A valine exposed among arginines is the most distinctive residue of this site on the target, a Ner winged helix-turn-helix DNA-binding domain-containing protein from Rhodopseudomonas. Nothing here has been tested at the bench: structures and binding outcomes alike are computed.

Target sequence: MQRRTWDRYSIKAEIERRGESLTGLAIDADLEKSACRVALVRRNIRGEKVIAAFLGVSVEELWPDRYKAPKRKTIAERERLARQKRDATPDIGEAA

Starting minibinder, 66 residues: SYDINPEGMSAEEMFDALEGFFSRNGLDDEFDIIIQLFMLYQDGILSAEEFIRLADEYAREVAARQ

A model of the two together, with the target as the first chain:
């Protein structure tokens, strides 16, 4: 099977081509009306599962980067960010 | 009534606040414009500041019609 490249616009278009709407899918699944529309712009696991089931694909096929493990930061990067947070945070005790 | 103060918010925070406002007021259909604006922000067509300004203006107009 040729793997299709999906984006938010092709997902919406295919749902509509099949005669459904993102709102209708959410209502039929007893979710908030916007759940599937929100899934197009950020994580919404319930809306994502509904869309994936309707299209006959996995959530990972539609959104391959949403649930990957975070990129590992090097030890140097972790130490730099920790120092940056300490230096940027005002000392509340002195401000009182 | 409309009670969101966008000062100091990221675009993502503003989006989530508007989602809550539109949902609790039964304005799910009207929320679609906010989603479209957020897509333009994520696509780099709008800056975070432009998204927030346009979304706030639209939400105020919608709230005023209620």
């Amino acid at each position: 099977m040729q793997r299709r490249t999906w984006d938010r616009y092709s997902i919406k278009a295919e749902i509509e081509r099949r005669g459904e709407s993102l709102t209708g899918l959410a209502i039929d699944a007893d979710l908030e009306k916007s759940a599937c529309r929100v899934a197009l712009v950020r994580r919404n696991i319930r809306g994502e599962k509904v869309i994936a089931a309707f299209l006959g694909v996995s959530v990972e096929e539609l959104w391959p980067d949403r649930y990957k493990a975070p990129k590992r930061k090097t030890i140097a990067e972790r130490e730099r960010l920790a120092r940056q947070k300490r230096d940027a945070t005002p000392d509340i005790g002195e401000a009182a | 009534s409309y009670d969101i103060n966008p000062e100091g918010m990221s675009a993502e925070e503003m989006f989530d606040a508007l989602e809550g406002f539109f949902s609790r007021n039964g304005l799910d259909d009207e929320f679609d414009i906010i989603i479209q604006l957020f897509m333009l922000y994520q696509d780099g067509i709008l800056s975070a500041e432009e998204f927030i300004r346009l979304a706030d203006e639209y939400a105020r107009e919608v709230a005023a019609r209620q």

That valine, the target's Val41, lies in a helix with Ser34, Arg37 and Val38. Arg8 sits in another helix, and Glu32, Lys33, Arg42 and Asn44 in loops. The binder faces them with its first two helices. Each mutant is made from the current lead, the best design so far, and compared with it.

## Mutant 1

Can you tell whether Gln42His improves the binder's affinity?

Prediction: No, affinity drops. Gln42, in the binder's second helix, hydrogen-bonds to the target's Arg8 and Val41 backbone and rests against Val41. Histidine yields no reliable docking, perhaps because its ring cannot reproduce those bonds.

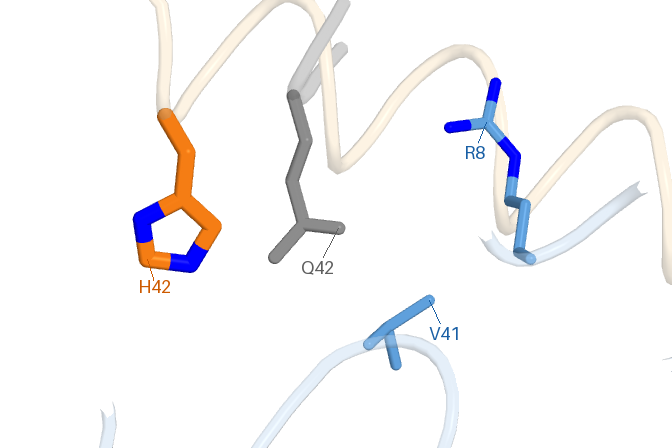
Gln42His near the target's Arg8 and Val41, with the old side chain gray, the new one orange and target residues blue. These views use one predicted model apiece and draw its polar contacts as dashes; some don't hold up in repeat predictions, and the text doesn't count them.

## Mutant 2

Would Glu19Phe make the binder better?

Prediction: Probably not; it looks worse. Glu19, in the first helix, forms a salt bridge with the target's Arg42. Phenylalanine offers no polar group in its place, which may explain why the binding mode becomes uncertain.

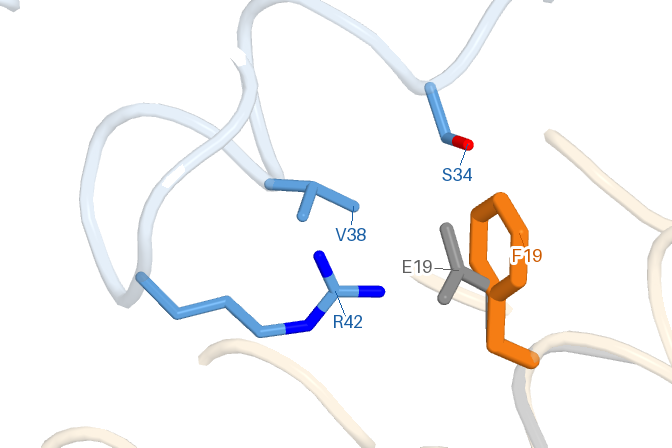
Glu19Phe with the target's Ser34, Val38 and Arg42.

## Mutant 3

True or false: Asp43Asn would boost affinity?

Prediction: True, affinity goes up. This second-helix position trades a salt bridge with the target's Arg8 for a hydrogen bond to its Tyr9, while the binder's Gln42 stops packing against Val41. A neutral amide apparently suits this edge better than a charge. Asn43 joins the current lead.

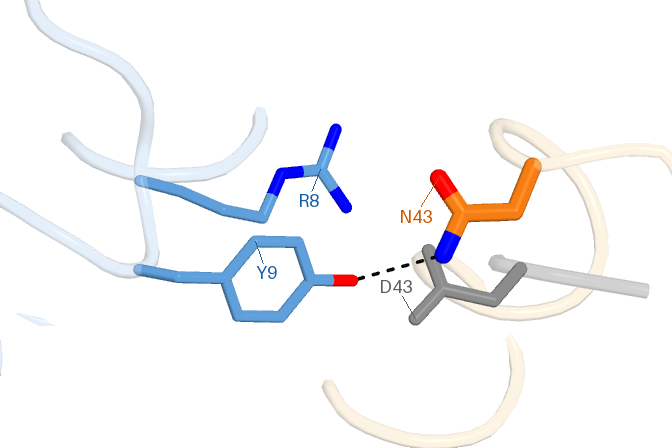
Asp43Asn with the target's Arg8 and Tyr9.

## Mutant 4

Imagine the current lead with Ile35Leu/Gln42Asn. How would its affinity compare?

Prediction: Much lower, with no dependable placement. Ile35, in the second helix, leans on the target's Arg37. Leucine branches differently, and asparagine may be too short for Gln42's hydrogen bonds. Either could be responsible.

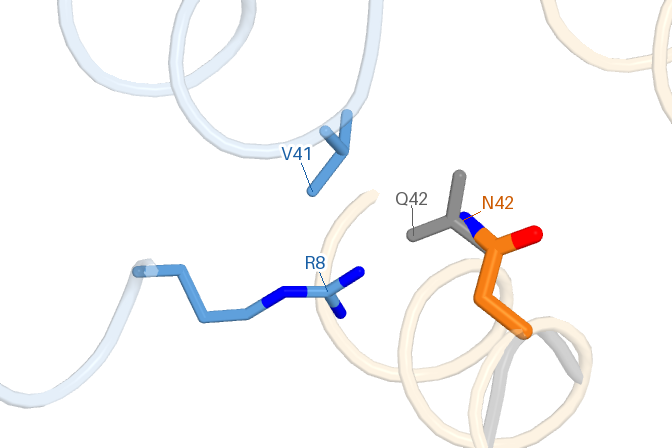
Gln42Asn with the target's Arg8 and Val41.

## Mutant 5

Does Phe38Asn/Met39Glu give the target a stronger partner?

Prediction: No, a far weaker one, with no settled position. Both original second-helix residues cover the target's Val41, and Met39 also touches its Arg8 and Tyr9. Polar replacements probably make a poor cover for valine.

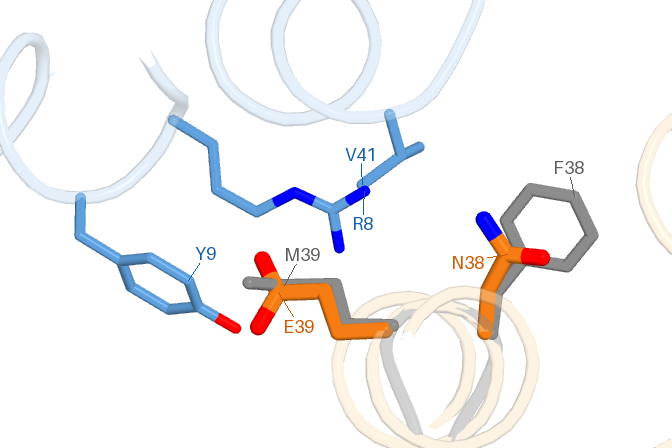
Phe38Asn/Met39Glu with the target's Arg8, Tyr9 and Val41.

## Mutant 6

Could you say whether Ser23Thr/Met39Pro improves affinity?

Prediction: Yes, affinity improves greatly. In the first helix, Thr23 packs against the target's Glu32, where serine made a hydrogen bond. Pro39 keeps contact with the target's Arg8 and Val41 but leaves Tyr9.

The binder shifts: its Glu12 meets the target's Arg42, and its Glu19 gives up that arginine for Val38 and a hydrogen bond to Asn44. Its Gln42 and Asn43 lose their bonds to Arg8 and Tyr9. Proline usually strains a helix, but here may allow a better seating, although this mutant cannot divide the credit. Both mutations are kept.

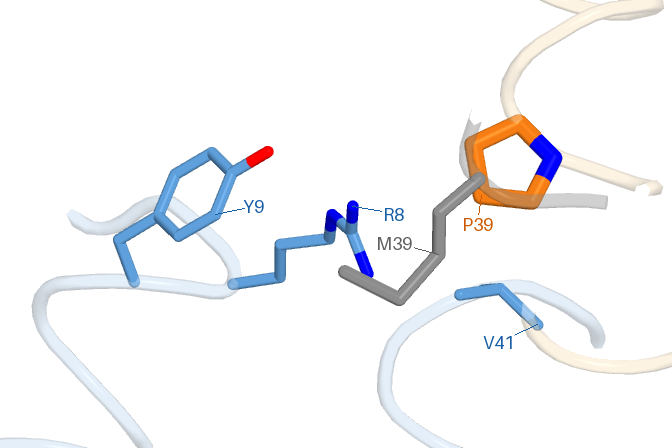
Met39Pro with the target's Arg8, Tyr9 and Val41.

## Mutant 7

Would Glu12Asp/Pro39Phe make the binder better?

Prediction: Probably not; it looks far worse, and its docking is doubtful. Aspartate may fall short of the target's Arg42, or phenylalanine may crowd proline's spot against its Arg8 and Val41.

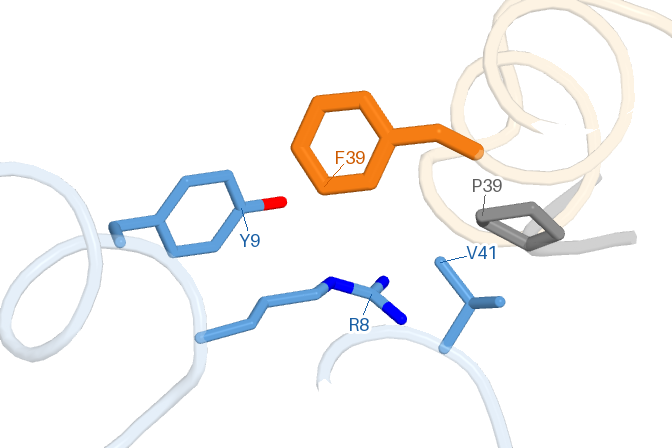
Pro39Phe with the target's Arg8, Tyr9 and Val41.

## Mutant 8

True or false: Phe31Tyr/Gln42Thr would raise affinity?

Prediction: False; affinity falls steeply, and no credible complex emerges. Phe31, in the second helix, sits against the target's Val38, where a hydroxyl may be unwelcome. Threonine may also miss the target's Val41 backbone, which glutamine reaches.

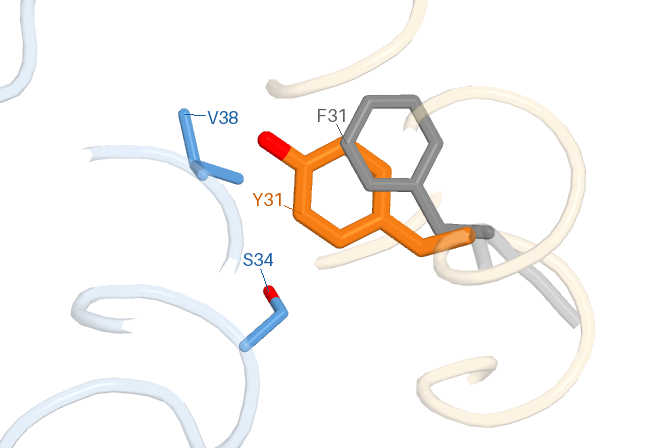
Phe31Tyr with the target's Ser34 and Val38.

## Mutant 9

Suppose the current lead changes only by Pro39Met. How does affinity compare?

Prediction: Much lower. Methionine regains the target's Tyr9, and the binder's Gln42 and Asn43 hydrogen-bond to Arg8. But the binder moves, losing Glu12's contact with the target's Arg42, Glu19's bond to Asn44 and Asp28's bond to the Lys33 backbone. This reversal isolates proline's value, which seems to lie in positioning the whole interface.

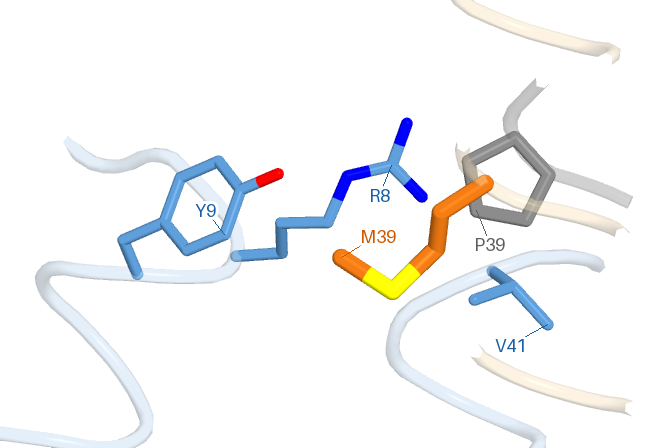
Pro39Met with the target's Arg8, Tyr9 and Val41.

## Mutant 10

Could you check whether Ser47Ala gives the target a stronger partner?

Prediction: No, a much weaker one. Neither residue at this binder loop position makes lasting contact with the target. The binder's distant Asp28 loses a bond to the target's Ser34 backbone, but the contacts do not really explain so large a drop.

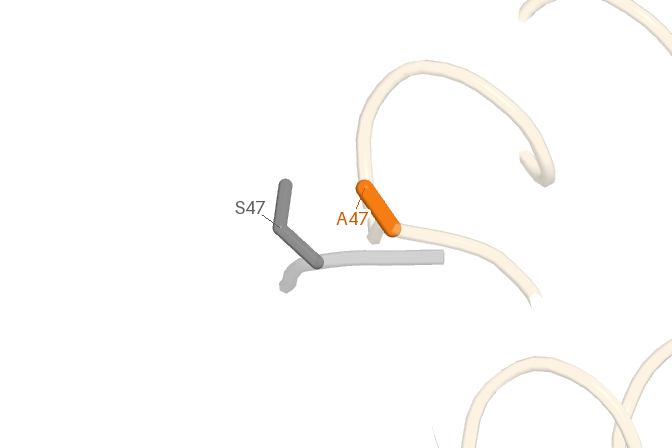
Ser47Ala, with no target residue near enough to show.

## Mutant 11

Can you tell whether Thr23Glu improves affinity?

Prediction: No, affinity drops sharply, and the placement becomes unreliable. Thr23 rests against the target's Glu32, so glutamate would probably bring two negative charges together.

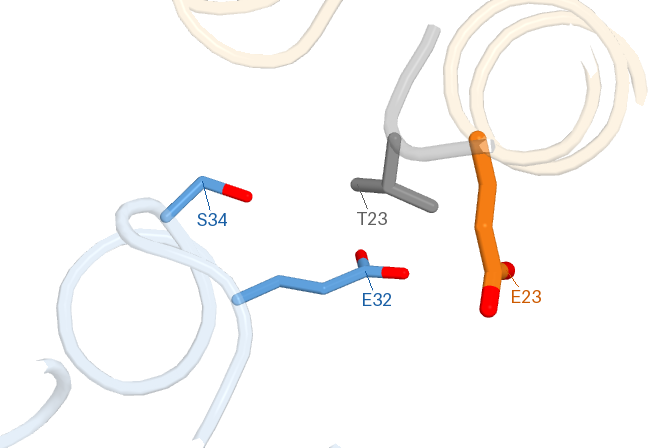
Thr23Glu with the target's Glu32 and Ser34.

## Mutant 12

Would Asp28His make the binder better?

Prediction: Probably not; it looks much worse. Asp28, early in the second helix, hydrogen-bonds to the target's Ser34 and to the backbone of Lys33 and Ser34, while its own backbone bonds to Arg37. Histidine merely packs against the target's Glu32 and Lys33. A short carboxylate seems suited to capping the start of the target's helix.

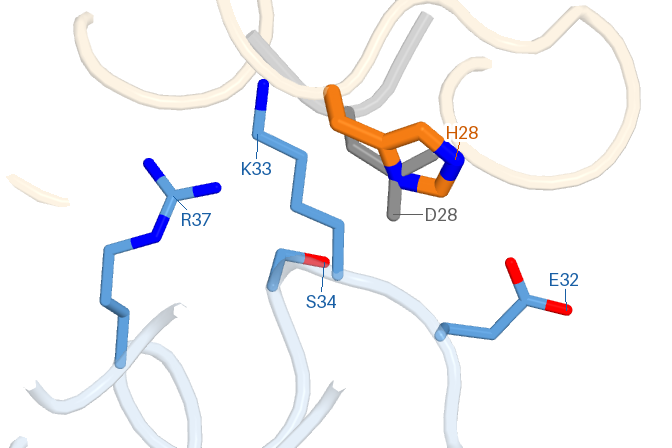
Asp28His with the target's Glu32, Lys33, Ser34 and Arg37.

## Mutant 13

True or false: Ile35Trp would boost affinity?

Prediction: False; affinity goes down heavily. Ile35 nestles among the target's Arg37, Val38 and Val41. Tryptophan finds no convincing fit, probably because it is too bulky.

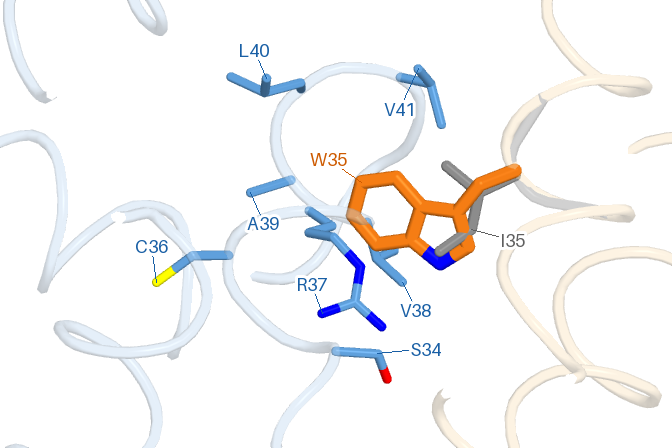
Ile35Trp with target residues including Arg37, Val38 and Val41.

## Mutant 14

Picture the current lead with Asp28Glu/Pro39Ala. How would its affinity compare?

Prediction: Far lower, with no trustworthy docking. Glutamate keeps the charge but may overshoot the target's Lys33 and Ser34, while alanine removes the proline ring from its Arg8 and Val41. The two effects cannot be separated.

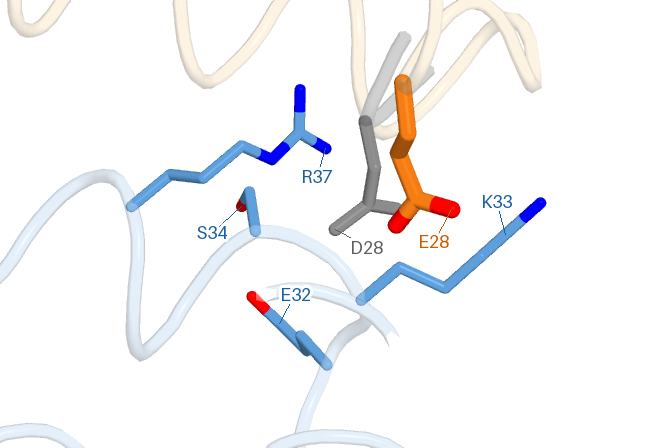
Asp28Glu with the target's Glu32, Lys33, Ser34 and Arg37.

## Mutant 15

Does Asp29Gln/Ile35Leu give the target a stronger partner?

Prediction: No, a far weaker one. Gln29, in the second helix, loses aspartate's salt bridge to the target's Lys33, and Leu35 touches its Arg37 and Val38 but not Val41. The binder shifts, and its Asp28 gains a salt bridge to Arg37 but loses its bonds to the target's backbone. Its Glu19 also releases Asn44. Charge, shape or both may matter.

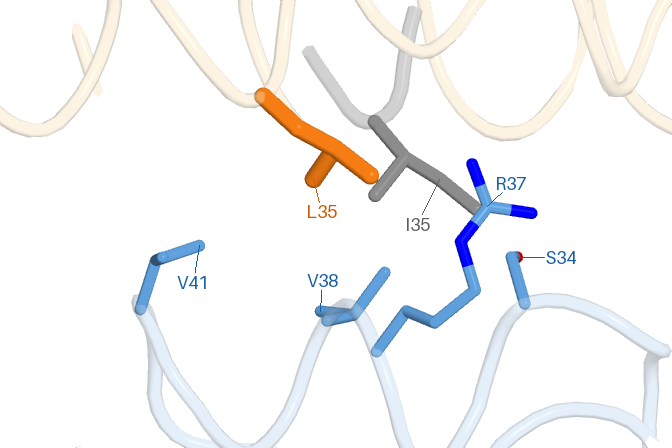
Ile35Leu with the target's Ser34, Arg37, Val38 and Val41.

## Mutant 16

Could you say whether Asp28Gln/Asp29Gln improves affinity?

Prediction: No, affinity drops greatly, and the binding mode is unresolved. Two longer, neutral side chains beside the target's Lys33 give up the salt bridge and probably disturb the nearby hydrogen bonds.

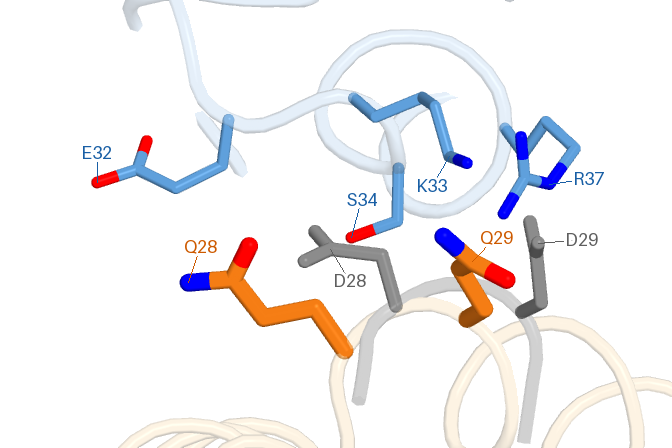
Asp28Gln/Asp29Gln with the target's Glu32, Lys33, Ser34 and Arg37.

## Mutant 17

Would Glu19Tyr/Gly20Ala make the binder better?

Prediction: Probably, yes. Tyr19 keeps glutamate's contact with the target's Val38 and hydrogen bond to Asn44, and adds both packing and a hydrogen bond with Glu32. The binder's Asp28 exchanges its bonds to the target's backbone for one from its own backbone to Ser34.

Tyrosine's hydroxyl may supply what phenylalanine lacked, though that mutant came from an earlier lead. Ala20 has no steady target contact but may stiffen the first helix, so neither mutation takes sole credit. Both are kept.

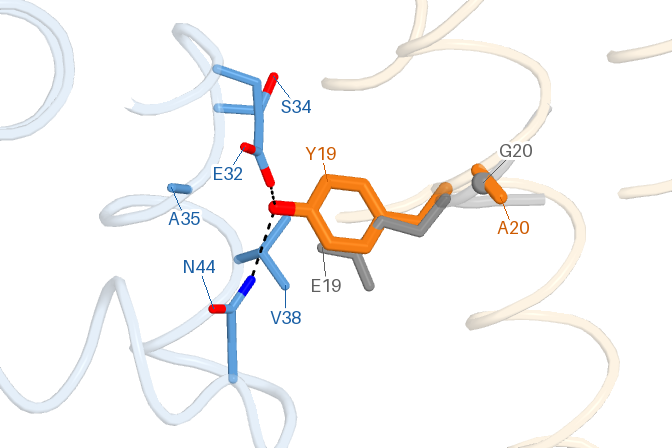
Glu19Tyr/Gly20Ala with the target's Glu32, Ser34, Ala35, Val38 and Asn44.

## What this target wants

The best design carries Glu19Tyr/Gly20Ala/Ser23Thr/Met39Pro/Asp43Asn. It is predicted to bind far better than the start, with a confidently modelled interface.

Final sequence: SYDINPEGMSAEEMFDALYAFFTRNGLDDEFDIIIQLFPLYQNGILSAEEFIRLADEYAREVAARQ

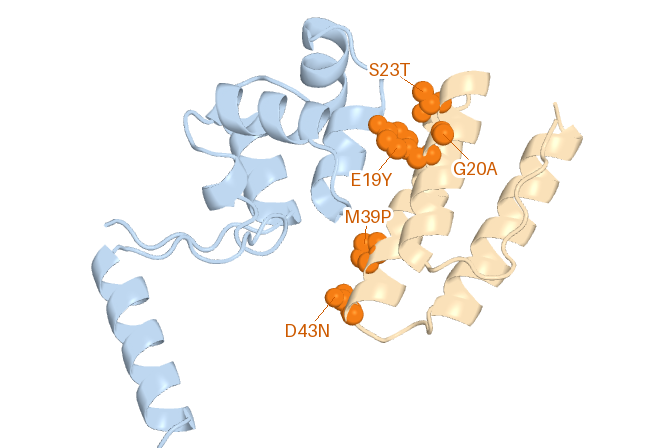
The final complex, with the target pale blue, the binder pale orange and side chains that differ from the start as orange spheres.

The predictions favor a hydrophobic center over the target's Val38 and Val41, built from the binder's Phe15, Phe31, Ile35, Phe38 and Pro39, with isoleucine's shape at 35 and proline at 39. Around it they favor acids facing the target's basic residues: Asp16 and Glu12 by Arg42, Asp29 by Lys33, Asp32 by Arg37, and a short Asp28 by Lys33 and Ser34. The binder's Gln42 supplies an amide long enough to reach the target's Val41 backbone, while Tyr19 and Thr23 present uncharged surfaces to its Glu32.

They disfavor extra bulk or polarity in the center, an acid at binder position 23, and replacing Asp28, Gln42 or even the outlying Ser47. Nor does every arginine need another acid: the predictions prefer neutral Asn43 to a salt bridge with the target's Arg8.